The target is a bacterial LysR family transcriptional regulator: MELRHLKYFVTVAEELSFSRAAVRLDISQPTLSRQIKNLEDELNVVLFLRQSDGLILTEGGKFFLEQSKRYFTSQSCRRANPQGSLH

The starting binder is a nanobody, numbered sequentially along its chain: QVQLQESGGGVVGPGGSLRLACAFSGRTDDIWFVAWFRQTPGEERDFVAAIGWSDGSTSYGDFVEGRFTITRDNAKNTVNLQMNFLKPEDTADYYCAAVVWISETRLRMYWGQGTQVTVSS

This is the structural model for those sequences.
Amino acid sequence: MELRHLKYFVTVAEELSFSRAAVRLDISQPTLSRQIKNLEDELNVVLFLRQSDGLILTEGGKFFLEQSKRYFTSQSCRRANPQGSLH
Amino acid sequence: QVQLQESGGGVVGPGGSLRLACAFSGRTDDIWFVAWFRQTPGEERDFVAAIGWSDGSTSYGDFVEGRFTITRDNAKNTVNLQMNFLKPEDTADYYCAAVVWISETRLRMYWGQGTQVTVSS
Repeated sequence: MELRHLKYFVTVAEELSFSRAAVRLDISQPTLSRQIKNLEDELNVVLFLRQSDGLILTEGGKFFLEQSKRYFTSQSCRRANPQGSLH
Repeated sequence: QVQLQESGGGVVGPGGSLRLACAFSGRTDDIWFVAWFRQTPGEERDFVAAIGWSDGSTSYGDFVEGRFTITRDNAKNTVNLQMNFLKPEDTADYYCAAVVWISETRLRMYWGQGTQVTVSS
């Protein structure tokens, strides 16, 4: 799995909607849904459940979201360093 | 690369306890998180528990119901799963896995070979 798959996952988790996440990512919903399924298969964990009132995260999904957000926050801080931004 | 080896499986009566260990060798500084899974023949692997390698945050599958505890022992370089109040339904092969950064943009999942837990009624 690759870093872009974490970005797809985080976006779906933030929107709690595949269709809204697909719009935000500028990819088709079938493509996004397939990428998330492939991620779940690779991790051997179900990350999302469909319920009558919408999409929710499983406990494994909440853990993976927390770990993914920590990673992206760490990378953003490094790249946003004003002294480092000049290259 | 990292290598994983499970231990601690065995046979126990209902209500009993077992402590599983996942020992790591090789490079461990790029581990992102570690998880336990379980599997019965003909079924998919079920998520049991996970722990963040650096931050120690934990998560458990719903069926755990507070009976299991995942911990990291930095001195022994292990991740342990304490399993209490075991039920016949907990009978499975238990696998540890590590998700590891193999580059700045790529992750790989490494698996142990499994350890059998049997809860006989």

All structures and effects on binding here are computed, not measured, and reflect how a structure prediction model judges the interface.

## Round 1: positions 33 and 107

Is F33Y/L107Y likely to improve, impair or maintain binding?

Result: It is predicted to impair binding. In CDR1, Y33 lies against target F63 and F64, as F33 does. In CDR3, Y107 keeps the leucine's backbone hydrogen bond to target M1 and its packing with M1 and L6. Binder W32 even adds a hydrogen bond to the backbone of target Q67. The contacts do not explain the decline, though polar hydroxyls may suit these greasy sites poorly.

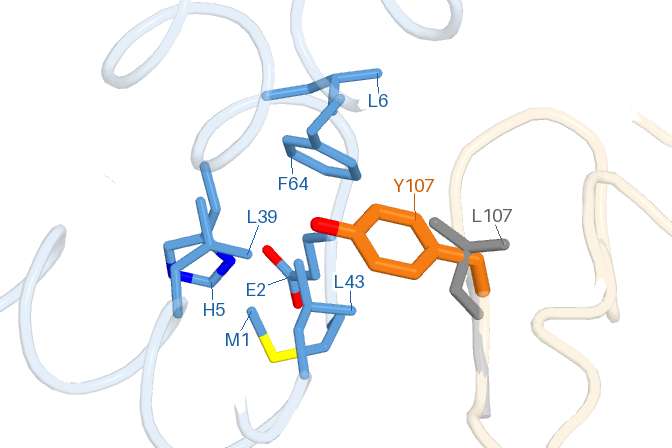
L107Y near target M1, L6 and L43, with the old side chain gray, the new one orange and target residues blue. These views use one predicted model apiece and draw its polar contacts as dashes; the text goes by what most predictions agree on, which may be fewer bonds.

## Round 2: positions 50 and 59

What does A50L/S59H do to predicted binding?

Result: It weakens it sharply. Both CDR2 positions still touch target F63, and L50 also reaches Q67, but H59 loses the serine's hydrogen bond to the backbone of target E59. Two larger side chains may crowd the F63 ring.

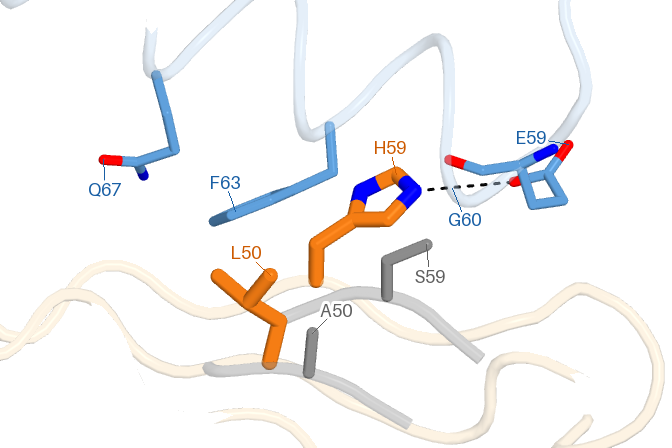
A50L and S59H beside target E59, G60, F63 and Q67.

## Round 3: positions 57 and 101

Is the S57Y/W101V variant predicted to bind more strongly?

Result: No, it appears to bind more weakly. In CDR2, Y57 trades a hydrogen bond to target Q67 for packing against F63 and E66. In CDR3, W101 covers target L3, L6 and Y71, whereas V101 only grazes Y71. Binder T105 also loses its packing against target L3. Valine may be too short to stand in for a ring.

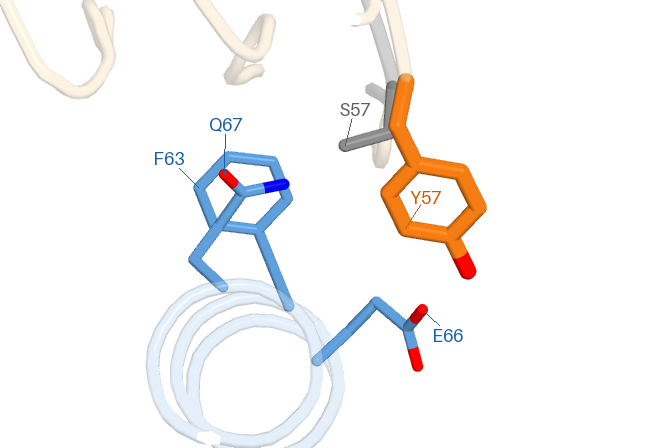
S57Y with target F63, E66 and Q67.

## Round 4: positions 99 and 105

What is the call on V99L/T105D: keep, cut or indifferent?

Result: Keep; predicted binding improves, and this becomes the baseline. In CDR3, V99 only brushes target M1 and L43, while the longer L99 settles against target F64, a plausible hydrophobic gain. D105 retains the threonine's packing and backbone hydrogen bond with target L3. Framework residues E44 and W111 pick up target V46 and V45, respectively, while binder W32 leaves target F64 and binder S57 loses its bond to Q67. Neither replacement can be credited alone.

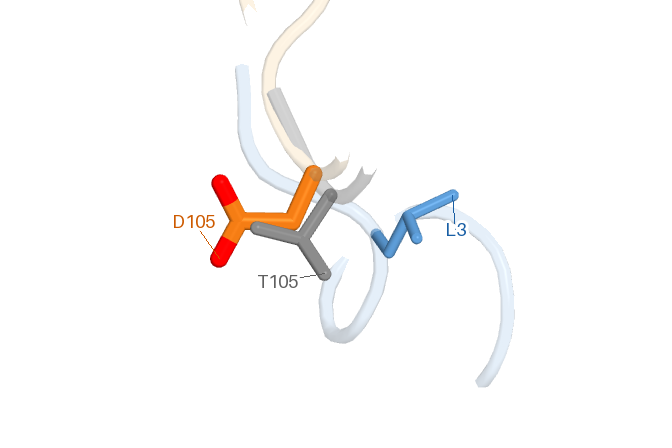
T105D next to target L3.

## Round 5: positions 32 and 99

For predicted binding, is W32F/L99N an upgrade or a downgrade?

Result: A downgrade. In CDR1, F32 keeps the tryptophan's contacts with target L6, Q67 and Y71 but misses S68. N99 leaves target F64 and barely reaches M1 and L43, and the binder shifts on the target. A smaller ring and a polar amide probably cover this hydrophobic surface less well.

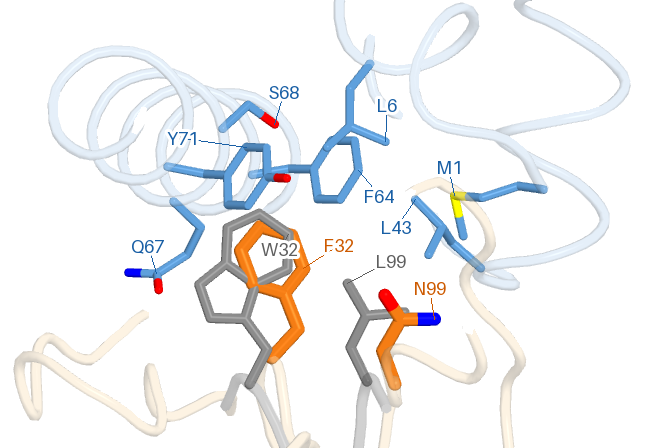
W32F and L99N among target L6, F64, Q67, S68 and Y71.

## Round 6: positions 105 and 106

True or false: D105N/R106D and the baseline are expected to bind about equally?

Result: False; the variant is predicted to bind worse. N105 meets target L3 just as the aspartate does. Next along CDR3, R106 rests against target E2, and D106 puts a negative charge beside that glutamate. Repulsion is a plausible cause, although the framework contacts with target V45 and V46 gained in round 4 also disappear.

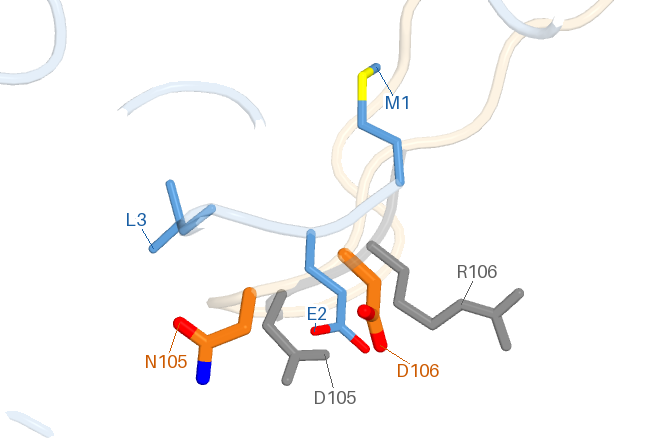
D105N and R106D alongside target M1, E2 and L3.

## Round 7: positions 55 and 104

Should we expect D55S/E104K to improve, impair or maintain binding?

Result: It likely impairs binding. D55 in CDR2 forms a salt bridge with target R70, while the neutral S55 only skims Q67 and R70. In CDR3, E104 hardly touches target Y71, and K104 has no stable partner. The lost charge pair is the most evident explanation.

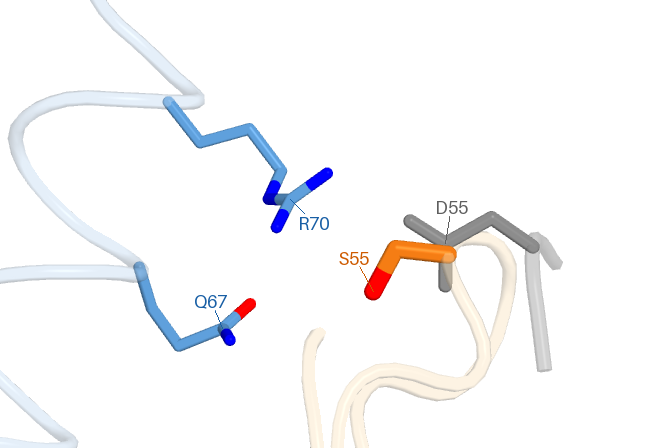
D55S near target Q67 and R70.

## Round 8: positions 32 and 105

How does W32L/D105Y affect modelled binding?

Result: It weakens it. W32 spans target L6, Q67, S68 and Y71, but L32 holds none of them steadily, and binder L99 loses target F64. Y105 preserves the packing and backbone bond with target L3. Hydrophobicity alone seems insufficient at position 32, which probably needs the breadth of tryptophan.

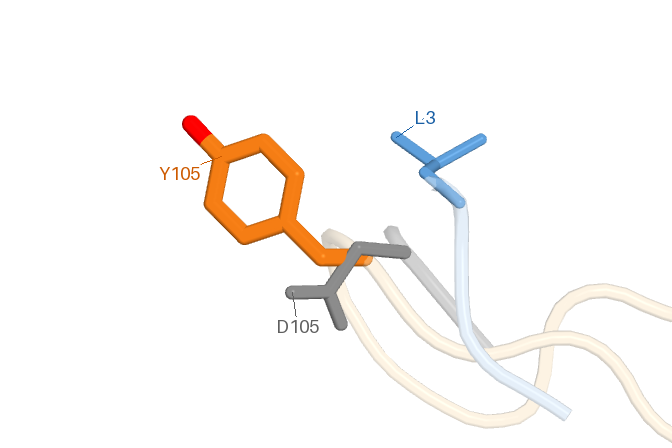
D105Y beside target L3.

## Round 9: positions 56 and 101

Is G56D/W101F predicted to bind more tightly than the baseline?

Result: Yes, it appears to, and both replacements join the baseline. Position 56 in CDR2 makes no lasting target contact as glycine or aspartate. F101 gives up the tryptophan's contact with target L3 but stays against Y71, suggesting that a smaller ring suffices. Framework D62 gains a salt bridge with target K62. The benefit may be indirect and cannot be assigned to either replacement.

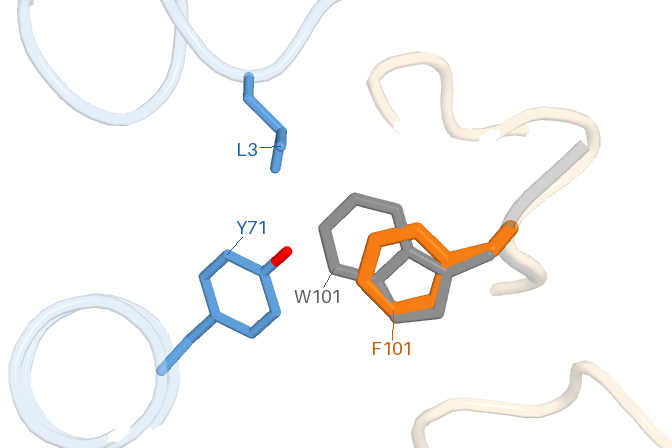
W101F with target L3 and Y71.

## Round 10: positions 32 and 57

Keep, cut or indifferent: how does W32Q/S57K fare?

Result: Cut; predicted binding worsens greatly. Q32 loses the tryptophan's packing with target L6, Q67 and Y71. In this baseline, binder S57 hydrogen bonds to target R70, and K57 substitutes a positive charge next to that arginine. The salt bridge from binder D62 to target K62 also goes. Lost packing and repulsion may compound each other.

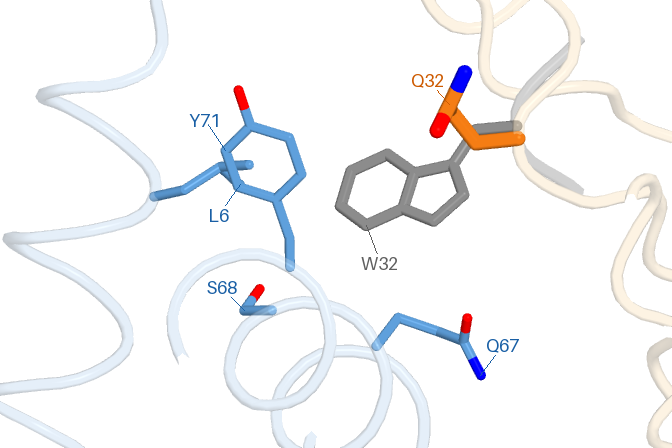
W32Q near target L6, Q67, S68 and Y71.

## Round 11: positions 33 and 101

Do the predictions make F33S/F101Y an upgrade or a downgrade?

Result: A large downgrade. F33 lies against target F63, F64 and Q67, whereas S33 offers only a hydrogen bond to Q67. Y101 still meets target Y71. The binder shifts, with its A35 and F37 moving onto target F63 and its W32 leaving target L6. Stripping a hydrophobic side chain from the two target phenylalanines probably costs more than the new bond repays.

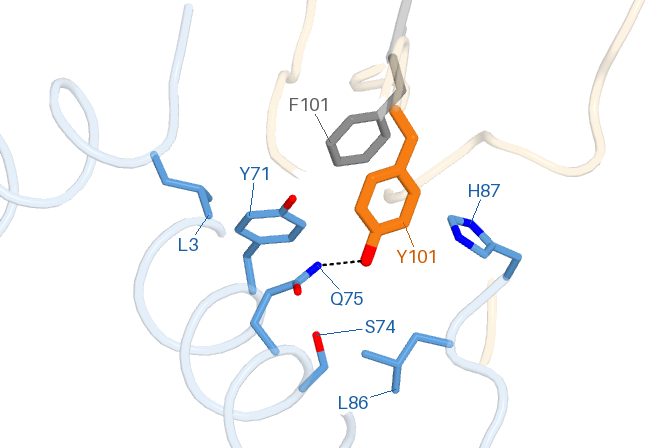
F101Y with nearby target residues, including L3 and Y71.

## Round 12: positions 55 and 59

Claim: D55T/S59R is predicted to bind about as well as the baseline. True or false?

Result: False; it is predicted to bind worse. Like serine before it, T55 gives up the salt bridge with target R70. R59 keeps the serine's contact with target F63 and adds salt bridges with target E59 and E66, but also approaches the positive target K62. Framework F47 loses target F63, and framework D62 loses a backbone hydrogen bond with target E59. The new charge pairs apparently fail to offset these costs.

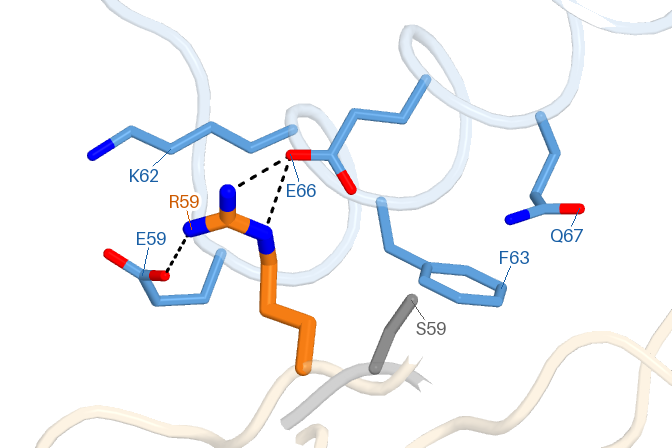
S59R among target E59, K62, F63 and E66.

## Round 13: positions 105 and 107

Is D105I/L107Y expected to improve, impair or maintain binding?

Result: It likely impairs binding. I105 keeps the backbone bond to target L3 but loses the packing there. Y107 retains the leucine's contacts with target M1, L3 and L6 and adds E2. The contacts offer little explanation, but both variants carrying Y107 fare worse, hinting that tyrosine fits this site poorly.

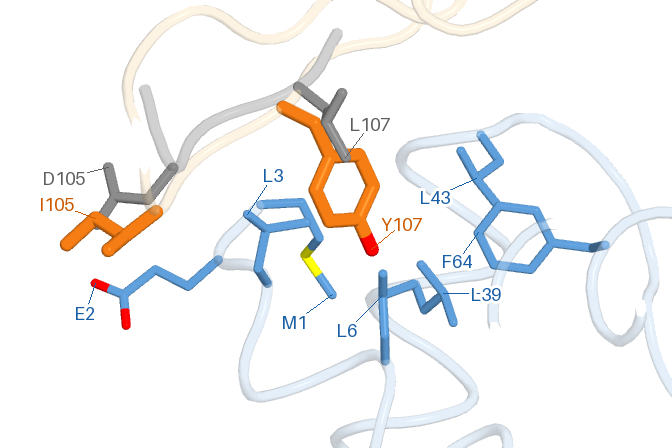
D105I and L107Y near target M1, E2, L3 and L6.

## Round 14: positions 101 and 106

What is the predicted effect of F101E/R106K on binding?

Result: It weakens binding severely. E101 still touches target Y71 and adds a hydrogen bond to it. K106 stays positive and, like R106 in this baseline, only brushes target M1 and E2. Framework contacts loosen too, including binder F47 with target F63. Exchanging a ring for a carboxylate is the likelier cause, since a charge is costly to shield from water.

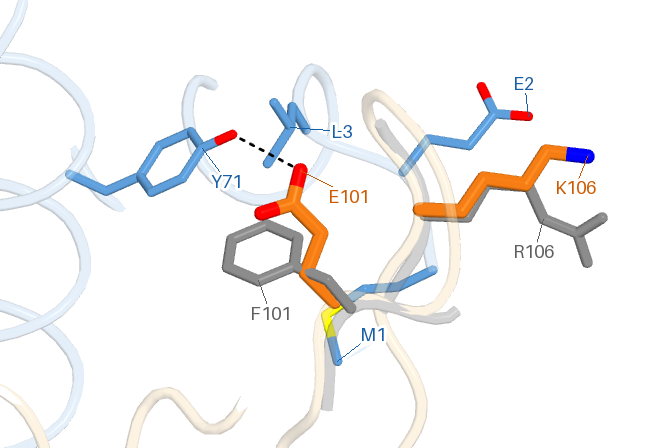
F101E and R106K with target M1, E2, L3 and Y71.

## Round 15: positions 33 and 107

Is the F33L/L107I variant predicted to bind more strongly?

Result: No, it appears comparable, and the baseline stands. L33 keeps the phenylalanine's contacts with target F63, F64 and Q67. I107 keeps the backbone bond to target M1 and the packing with M1 and L6, losing L3. Both sites seem to tolerate another nonpolar side chain of broadly similar size.

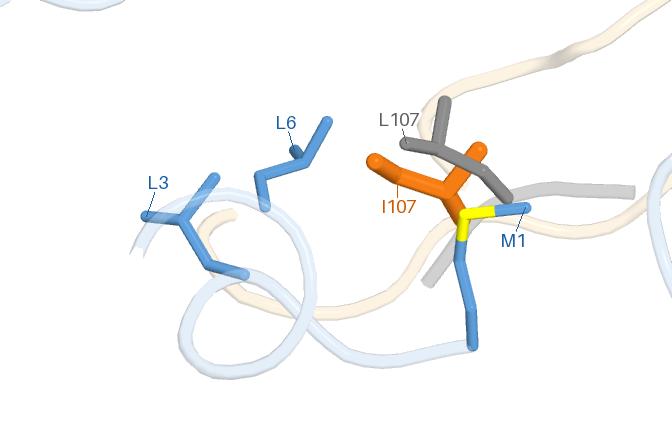
L107I beside target M1, L3 and L6.

## Round 16: positions 105 and 107

What is the call on D105M/L107D: keep, cut or indifferent?

Result: Cut; predicted binding is far worse. In the baseline, these binder positions form backbone bonds with target L3 and M1, and L107 nestles against M1, L3 and L6. The variant cannot be placed reliably on the target, so its contacts are unknown. A charge in the leucine's hydrophobic site is a reasonable suspect.

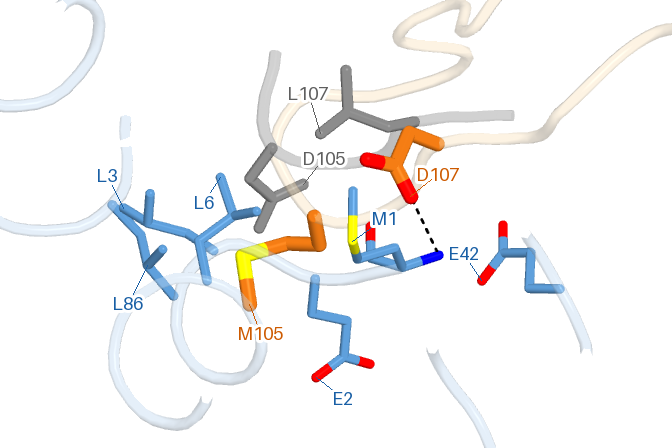
D105M and L107D with target M1, E2, L3 and L6.

## Round 17: positions 34 and 52

For modelled binding, is V34I/G52V an upgrade or a downgrade?

Result: An upgrade, and both replacements are kept. Position 34 in CDR1 makes no consistent target contact before or after. In CDR2, G52 has none either, but V52 reaches target F63. Binder F33 loses target Q67, and the salt bridge between binder D62 and target K62 disappears. Extra nonpolar cover on F63 may explain the gain, though I34 could contribute by supporting the loop.

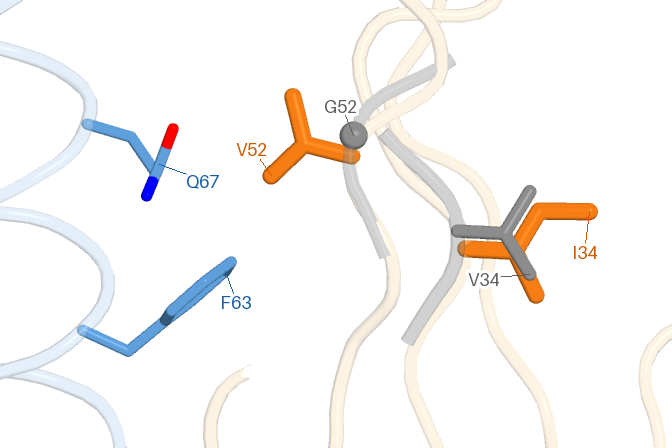
V34I and G52V with target F63 and Q67.

## What this target wants

The best design carries V34I/G52V/G56D/V99L/W101F/T105D and is predicted to bind far better than the start, with a confidently modelled interface: QVQLQESGGGVVGPGGSLRLACAFSGRTDDIWFIAWFRQTPGEERDFVAAIVWSDDSTSYGDFVEGRFTITRDNAKNTVNLQMNFLKPEDTADYYCAALVFISEDRLRMYWGQGTQVTVSS

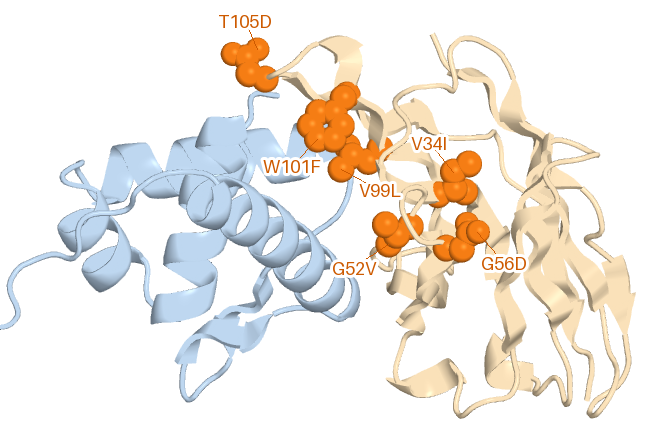
The final complex, with the target pale blue, the binder pale orange and side chains that differ from the start as orange spheres.

The predictions favor nonpolar cover over the target's helical F63 and F64, supplied by binder F33, F47, A50, V52 and L99, with a small S59 alongside. Leucine also appears acceptable at 33. They favor tryptophan at binder 32, spanning target L6, Q67 and Y71, and phenylalanine at 101 against Y71. At the target's N terminus, binder 105 and 107 supply backbone hydrogen bonds, with leucine or isoleucine preferred at 107. The bond at 105 survives several side chains, although aspartate is the one retained. Binder F37, E44, M109 and W111 extend the interface over target residues 43 to 46.

The favored charges are binder D55 opposite target R70 and binder R106 opposite target E2, both salt bridges in the final model. The predictions argue against like charges near those target residues, smaller side chains at binder 32, polar ones at 33, 99 and 107, valine or glutamate at 101, and added bulk at 50 and 59. Because replacements come in pairs, each preference remains an inference.